Target, a DUF937 domain-containing protein from Methylothermaceae: MNLLNLILENGGDAIISQMAKKVGLPENQASQVLSMLVPALGQGLKRNLNDPSQLGNLVNKMAQGNVQEVLDKPEVLAQDETIQEGNSILGQLFGSKDVSRAVASQVAEKAGTDPSIIKQLLPMVATLAMGALGKEGQKRGAINPNNPTAVVEETSITATFMEFLDMDDDGSVVDDIFNIARKFL

Starting minibinder: DELILDYDYMRRLKDEGNYAEVAAYADNYIRELPEKGERSEKEEKNYLRAGIFYLIFSGKAAEQALKENQ

Here is the predicted structure of the unmutated complex.
Amino acid sequence: MNLLNLILENGGDAIISQMAKKVGLPENQASQVLSMLVPALGQGLKRNLNDPSQLGNLVNKMAQGNVQEVLDKPEVLAQDETIQEGNSILGQLFGSKDVSRAVASQVAEKAGTDPSIIKQLLPMVATLAMGALGKEGQKRGAINPNNPTAVVEETSITATFMEFLDMDDDGSVVDDIFNIARKFL
Amino acid sequence: DELILDYDYMRRLKDEGNYAEVAAYADNYIRELPEKGERSEKEEKNYLRAGIFYLIFSGKAAEQALKENQ
């Protein structure tokens, strides 16, 4: 099971409908965009899992109730509070607006749409990804939302989330979707 | 002087499995470019491509490190 499947199993078709409605895309195009953005976020997630200094921040964002709520109530996905939280998550996952702009430009080119539309969707997708991992991490006991001072158990958290971020699936999809690594490298 | 994005160099590193070095090269290229708004059209395209290379290969490098530590 990969991260995209985890998001769709928790939120269902309502996620795609809310994204499409917010930005004025057909649902099939919104679904295509989601399928490209989630693996890109997965690369940023792996980098944070491999950085002990950032792992605690990642877990704290995953454990936030407002982040997980978007999967139960997809109608809040486009609200200003969700977008603000999503932008915070993007900053941690991508490390800079430069990477966010690069992802938006490449996804827009492949989907045949405007980069500004992808930039609107990015924070929504970031919140979805973190919410899905947070719910699964709590379900499996890797995340304790009631103990924010708990020392991060790196091996348990890493093993849990790498199941959904395995590069055999995500790396191949990212290379195919973006086409840059295959086309130039 | 225009900074060259060396695709042959990155390809060799990728083929050798040196993902961290691809990411480091791309990151350095981004940091040495002119500021936003001061880039040529060619430099802007290379900036965006280097950003994608950084994202892809920093993730591959992290996965490689995590699997080796297990």

The site is largely helical, with nonpolar target residues such as Phe94, Val99 and Val174 among charged ones such as Lys46, Arg47 and Asp166. The binder meets it mainly through its first and third helices. Nothing here is measured: every structure and outcome is a computer prediction. Mutations always refer to the binder, and the parent sequence is the best design so far.

## Mutant 1

Binder Leu48 rests on target Ala102 and Ser105, Phe53 on target Ile180 and Leu185, and Ile56 on target Val174. What do p.Leu48Phe, p.Phe53Tyr and p.Ile56Leu do to engagement?

Probably much weaker engagement, with no reliable placement of the binder. Extra bulk or a hydroxyl may suit these mostly nonpolar patches poorly.

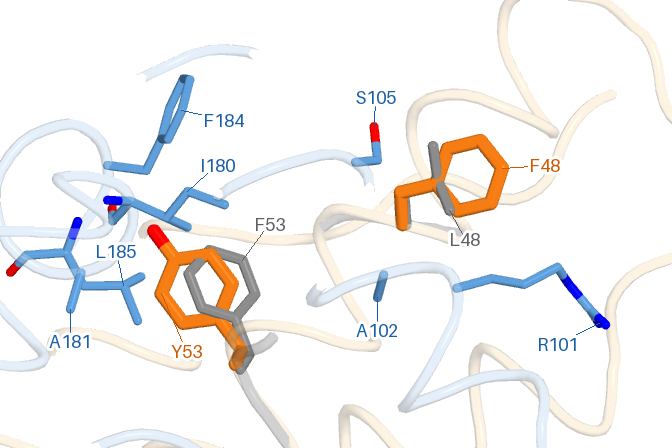
p.Leu48Phe and p.Phe53Tyr overlaid on the parent's pose near Ala102 and Ile180, with old side chains gray, new ones orange and target residues blue. These views use one predicted model apiece and draw its polar contacts as dashes; the text counts only contacts that most of the models share.

## Mutant 2

Binder Ile52 sits against target Ala102, Val103, Gln106, Phe178 and Ile180, and Tyr54 against target Val99. Do p.Ile52Phe and p.Tyr54Glu leave the binder gripping the target better or worse?

Far worse, by prediction. The binder's position becomes uncertain, so contacts offer no explanation.

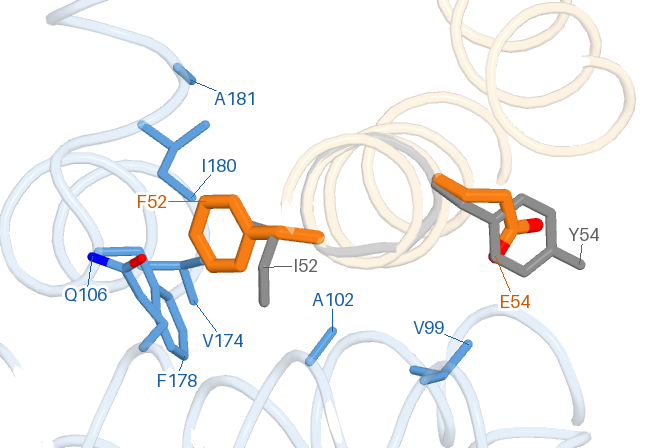
p.Ile52Phe and p.Tyr54Glu overlaid on the parent's pose near target Val99, Ala102 and Gln106.

## Mutant 3

Binder Lys60 only grazes the target, while Glu63 hydrogen-bonds to target Met167's backbone near the like-charged Asp166. Do p.Lys60Arg and p.Glu63Asp damage the interface?

Yes, binding likely suffers badly, and no dependable pose emerges. Both charges are preserved, so side-chain length or shape may matter.

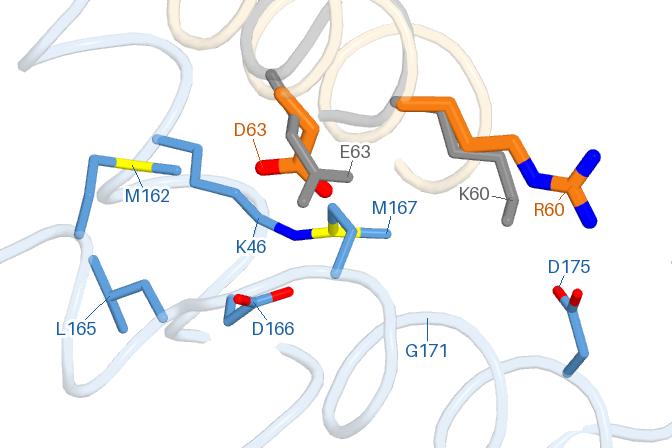
p.Lys60Arg and p.Glu63Asp overlaid on the parent's pose near target Asp166 and Met167.

## Mutant 4

Binder Ile30 brushes target Asp98, and Glu63 lies against target Met167. How do p.Ile30Val and p.Glu63Trp affect engagement?

Engagement probably falls sharply, and the docking is unresolved. Tryptophan removes a possible repulsion but may be a poor substitute for glutamate's polar contact.

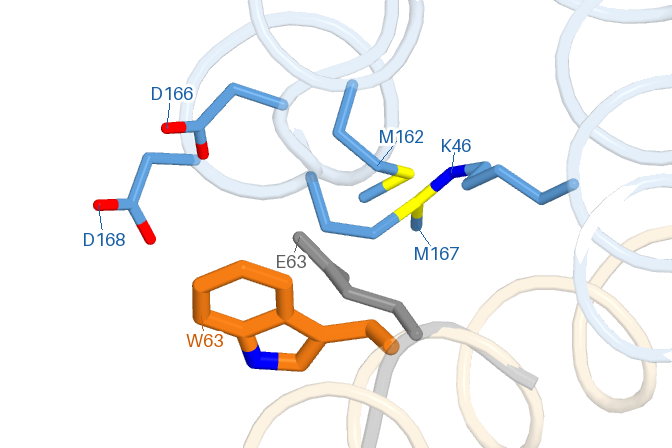
p.Glu63Trp overlaid on the parent's pose near target Lys46, Asp166 and Met167.

## Mutant 5

Binder Leu55 nestles among target Ala40, Gln43, Phe94 and Val99, and Glu63 still meets target Met167. Is binding better or worse with p.Leu55Ala and p.Glu63His?

Worse, as modelled, with no trustworthy pose. Alanine plausibly leaves a hydrophobic pocket underfilled, though histidine may contribute.

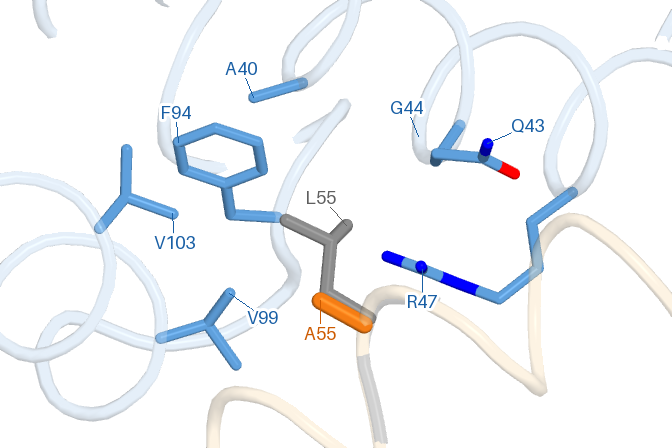
p.Leu55Ala overlaid on the parent's pose near target Ala40, Phe94 and Val99.

## Mutant 6

Binder Tyr7 leans on target Phe184, while Ser58 skims target Arg47 and Gly59 skims target Gln43 and Lys46. Do p.Tyr7Phe, p.Ser58Lys and p.Gly59Ala harm the interface?

Yes, binding likely suffers greatly. The placement is unreliable, but a new lysine near the target's positive charges could be repelled.

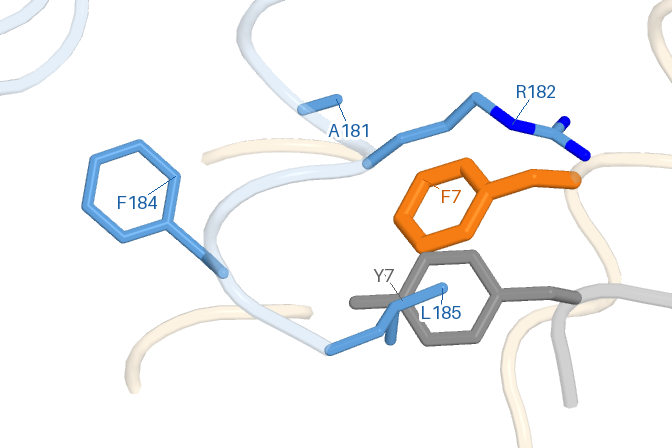
p.Tyr7Phe near target Ala181, Phe184 and Leu185.

## Mutant 7

Binder Arg49 lies on target Ile180 and Phe184, and Ile52 on the patch around target Val103. What follows for engagement from p.Arg49Asn and p.Ile52Phe?

Probably stronger engagement, and this becomes the parent sequence. The pose shifts: binder Asn49 hydrogen-bonds to target Gln106, Phe52 contacts target Val103, Gln106, Val173 and Ile177, and Tyr7 moves onto target Phe178 and Ala181. Since p.Ile52Phe also appears in mutant 2, its value seems to depend on context. Perhaps the smaller asparagine lets the ring settle.

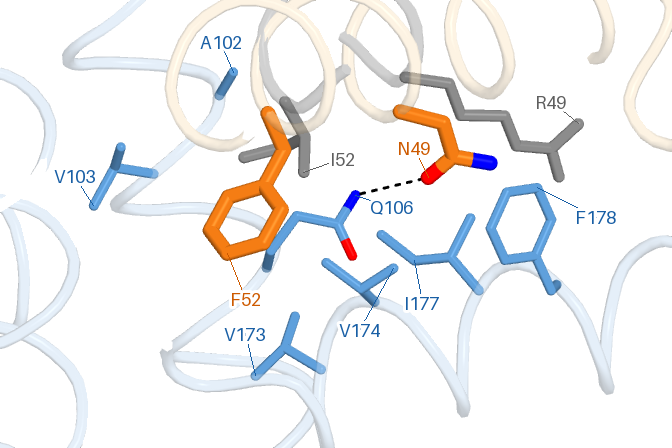
p.Arg49Asn and p.Ile52Phe near target Val103, Gln106 and Ile177.

## Mutant 8

Binder Asp8 forms a salt bridge with target Arg182, Phe52 occupies its new seat, and Leu66 covers target Leu49, Asn50, Thr158 and Met162. Do p.Asp8Glu, p.Phe52Leu and p.Leu66Ala improve or worsen binding?

Predicted binding is far worse. The pose shifts, and the salt bridge and binder Asn49's hydrogen bond disappear. Binder Leu52 finds target Ala102, Val103 and Phe178, but Ala66 hardly reaches target Met162. Lost hydrophobic burial is a likely contributor.

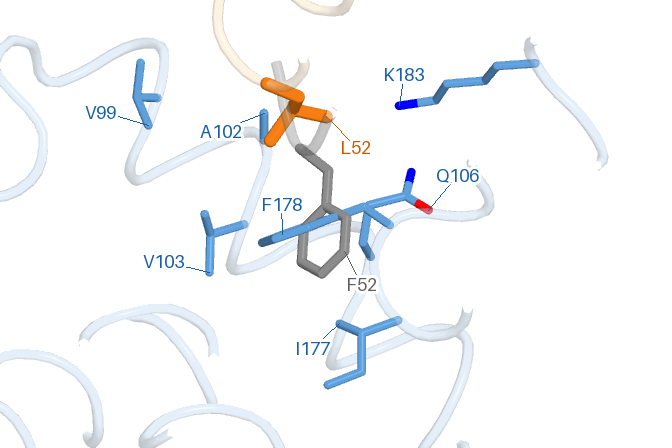
p.Phe52Leu near target Ala102, Val103 and Phe178.

## Mutant 9

Binder Leu55 fills the pocket at target Phe94, Phe57 touches target Val174, and Glu63 now pairs with target Lys46. Do p.Leu55Arg, p.Phe57Leu and p.Glu63Gly damage the interface?

Yes, likely severely, and no clear pose remains. Burying arginine is costly, while glycine forfeits a salt bridge and may loosen the helix.

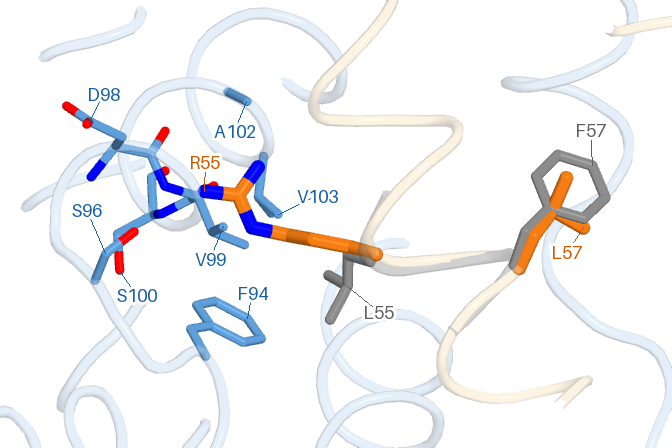
p.Leu55Arg and p.Phe57Leu overlaid on the parent's pose near target Phe94 and Val99.

## Mutant 10

Binder Tyr7 rests on target Phe178 and Ala181, and Lys36 sits near the like-charged target Arg101. What happens to engagement with p.Tyr7Met and p.Lys36Phe?

It probably weakens. Binder Met7 adds target Leu185 and Phe36 lies against target Arg101, but binder Phe53 and Ile56 lose target Val174. Peripheral gains may come at the cost of central packing.

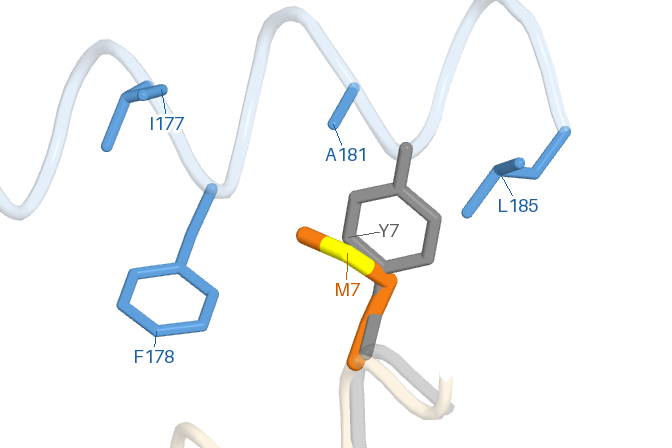
p.Tyr7Met near target Phe178, Ala181 and Leu185.

## Mutant 11

Binder Glu44 lies at the edge of target Arg101, Phe53 on target Val174, Ile177 and Phe178, and Leu66 by target Met162. Is binding better or worse after p.Glu44Leu, p.Phe53Trp and p.Leu66Val?

Much worse in the prediction, which cannot place the binder securely. Tryptophan may crowd its patch, and valine may fall short of its own.

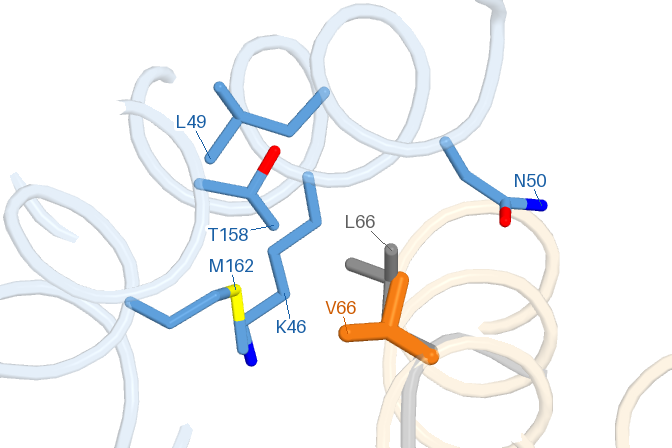
p.Leu66Val overlaid on the parent's pose near target Leu49, Thr158 and Met162.

## Mutant 12

Binder Arg11 hydrogen-bonds to target Phe178's backbone, Leu48 covers target Arg101, Ala102 and Ser105, and Ala65 grazes target Asn50. Do p.Arg11Pro, p.Leu48Gln and p.Ala65Glu hurt the interface?

Yes, binding likely suffers. Binder Glu65 gains a hydrogen bond to target Asn50, but Gln48 scarcely meets target Ala102. Proline loses arginine's hydrogen bond and may distort the first helix.

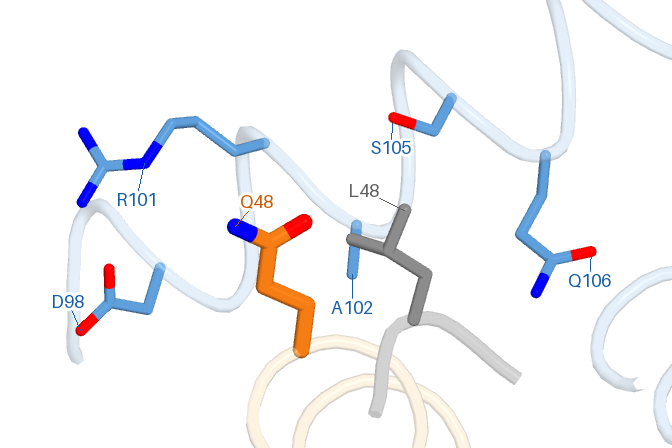
p.Leu48Gln near target Arg101, Ala102 and Ser105.

## Mutant 13

Binder Leu48 lies over target Ala102 and its neighbors, and Phe57 meets target Val174. How does engagement respond to p.Leu48Thr and p.Phe57Val?

It is probably far weaker. Binder Thr48 keeps only target Ala102, and Val57 has no lasting contact. Both short, branched side chains seem to lack the necessary reach.

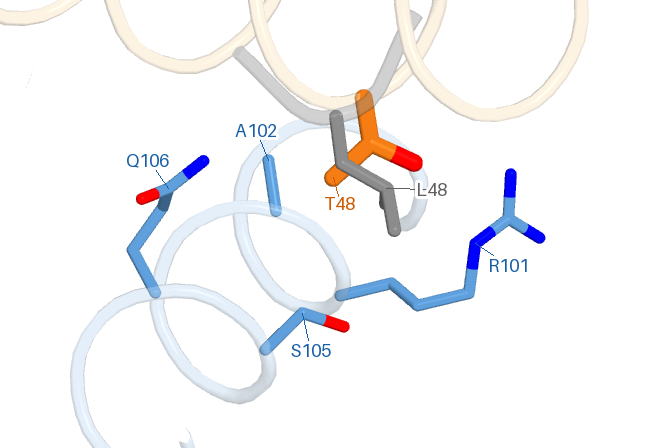
p.Leu48Thr near target Arg101, Ala102 and Ser105.

## Mutant 14

Binder Gly51 just brushes target Val99 and Ala102, and Ala62 sits against target Lys46 and Asn50. With p.Gly51Tyr and p.Ala62Gln, does the binder hold the target more or less tightly than the parent sequence does?

Less tightly, as computed. Binder Tyr51 reaches target Asp98 and Val99, and Gln62 hydrogen-bonds to target Asn50, while Lys60 loses a salt bridge to target Asp169. The contacts do not clearly explain the decline, though crowding is possible.

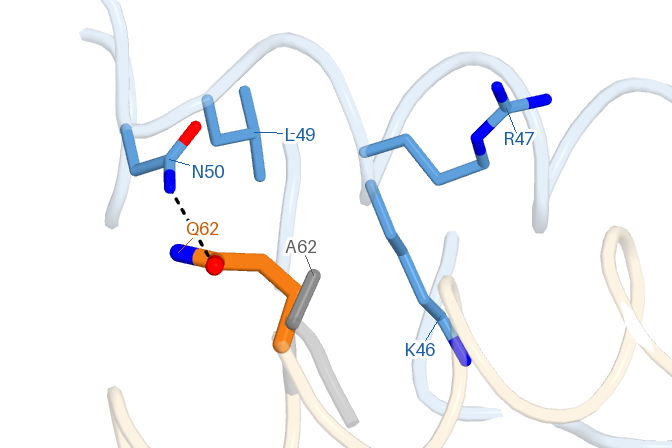
p.Ala62Gln near target Lys46, Arg47 and Asn50.

## Mutant 15

Binder Gly51 faces target Val99 and Ala102, and Leu66 covers target Leu49, Asn50, Thr158 and Met162. Do p.Gly51Ala and p.Leu66Ile damage the interface?

No, they likely benefit binding, and both enter the parent sequence. Binder Ile66 keeps leucine's partners and Ala51 touches the target only lightly. The Lys60 bridge to target Asp169 is lost here too, so it seems dispensable. Contacts do not explain the gain, but alanine may steady the helix.

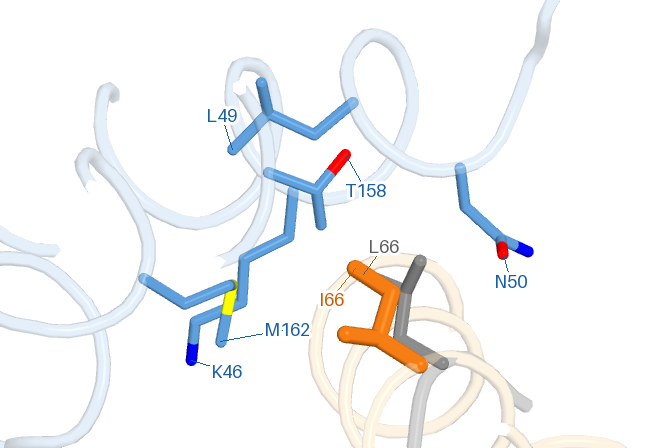
p.Leu66Ile near target Leu49, Asn50, Thr158 and Met162.

## Mutant 16

Binder Ile30 and Pro34 make no lasting target contact, and Tyr54 now only skims target Arg47. What do p.Ile30Val, p.Pro34Asn and p.Tyr54Glu mean for engagement?

Probably stronger engagement, and all are kept. Binder Glu54 forms a salt bridge with target Arg47, Asn34 grazes target Asp98, and Val30 stays clear. Charge pairing plausibly helps. In mutant 2, the same glutamate replaces a tyrosine resting on target Val99, so the shifted pose may account for the difference.

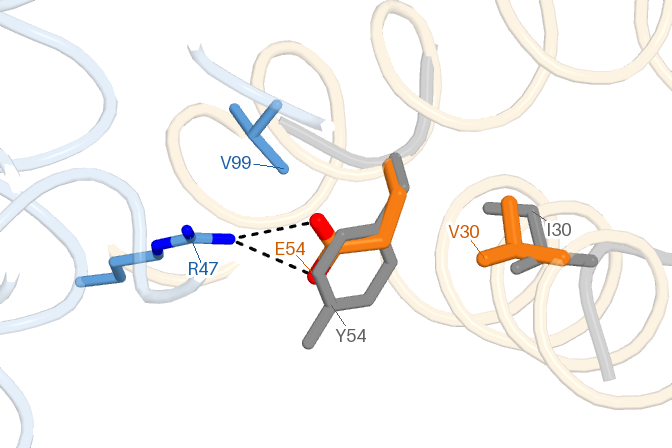
p.Tyr54Glu and p.Ile30Val with target Arg47 and Val99.

## The resulting design

Mutant 16 is the overall best, predicted to bind far better than the starting design. It carries p.Ile30Val, p.Pro34Asn, p.Arg49Asn, p.Gly51Ala, p.Ile52Phe, p.Tyr54Glu and p.Leu66Ile.

Final sequence: DELILDYDYMRRLKDEGNYAEVAAYADNYVRELNEKGERSEKEEKNYLNAAFFELIFSGKAAEQAIKENQ

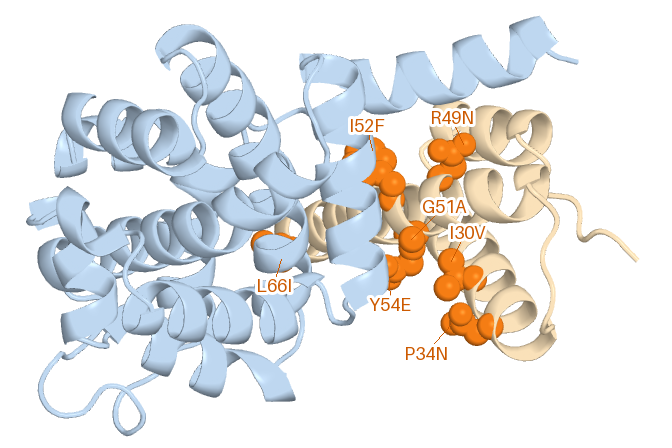
The final complex, target pale blue and binder pale orange, with side chains that differ from the start as orange spheres.

## What this target wants

Every mutant combines mutations, so preferences at single positions are inferences. The predictions favor a hydrophobic face on the binder's third helix: Leu48 over target Ala102, Phe52 between target Val103 and Ile177, Phe53 and Phe57 by target Val174, Leu55 in the pocket at target Phe94, and Ile66 against target Met162. On the first helix, Tyr7, Met10 and Arg11 cover target Phe178.

Around that face, they favor matched polar partners: binder Asn49 with target Gln106, Glu54 with target Arg47, and Glu63 with target Lys46. Small alanines suit binder positions 51 and 62.

They disfavor shrinking the hydrophobic anchors, putting polar or charged side chains at binder positions 48 and 55, enlarging Phe53, replacing Glu63, and introducing proline into the first helix.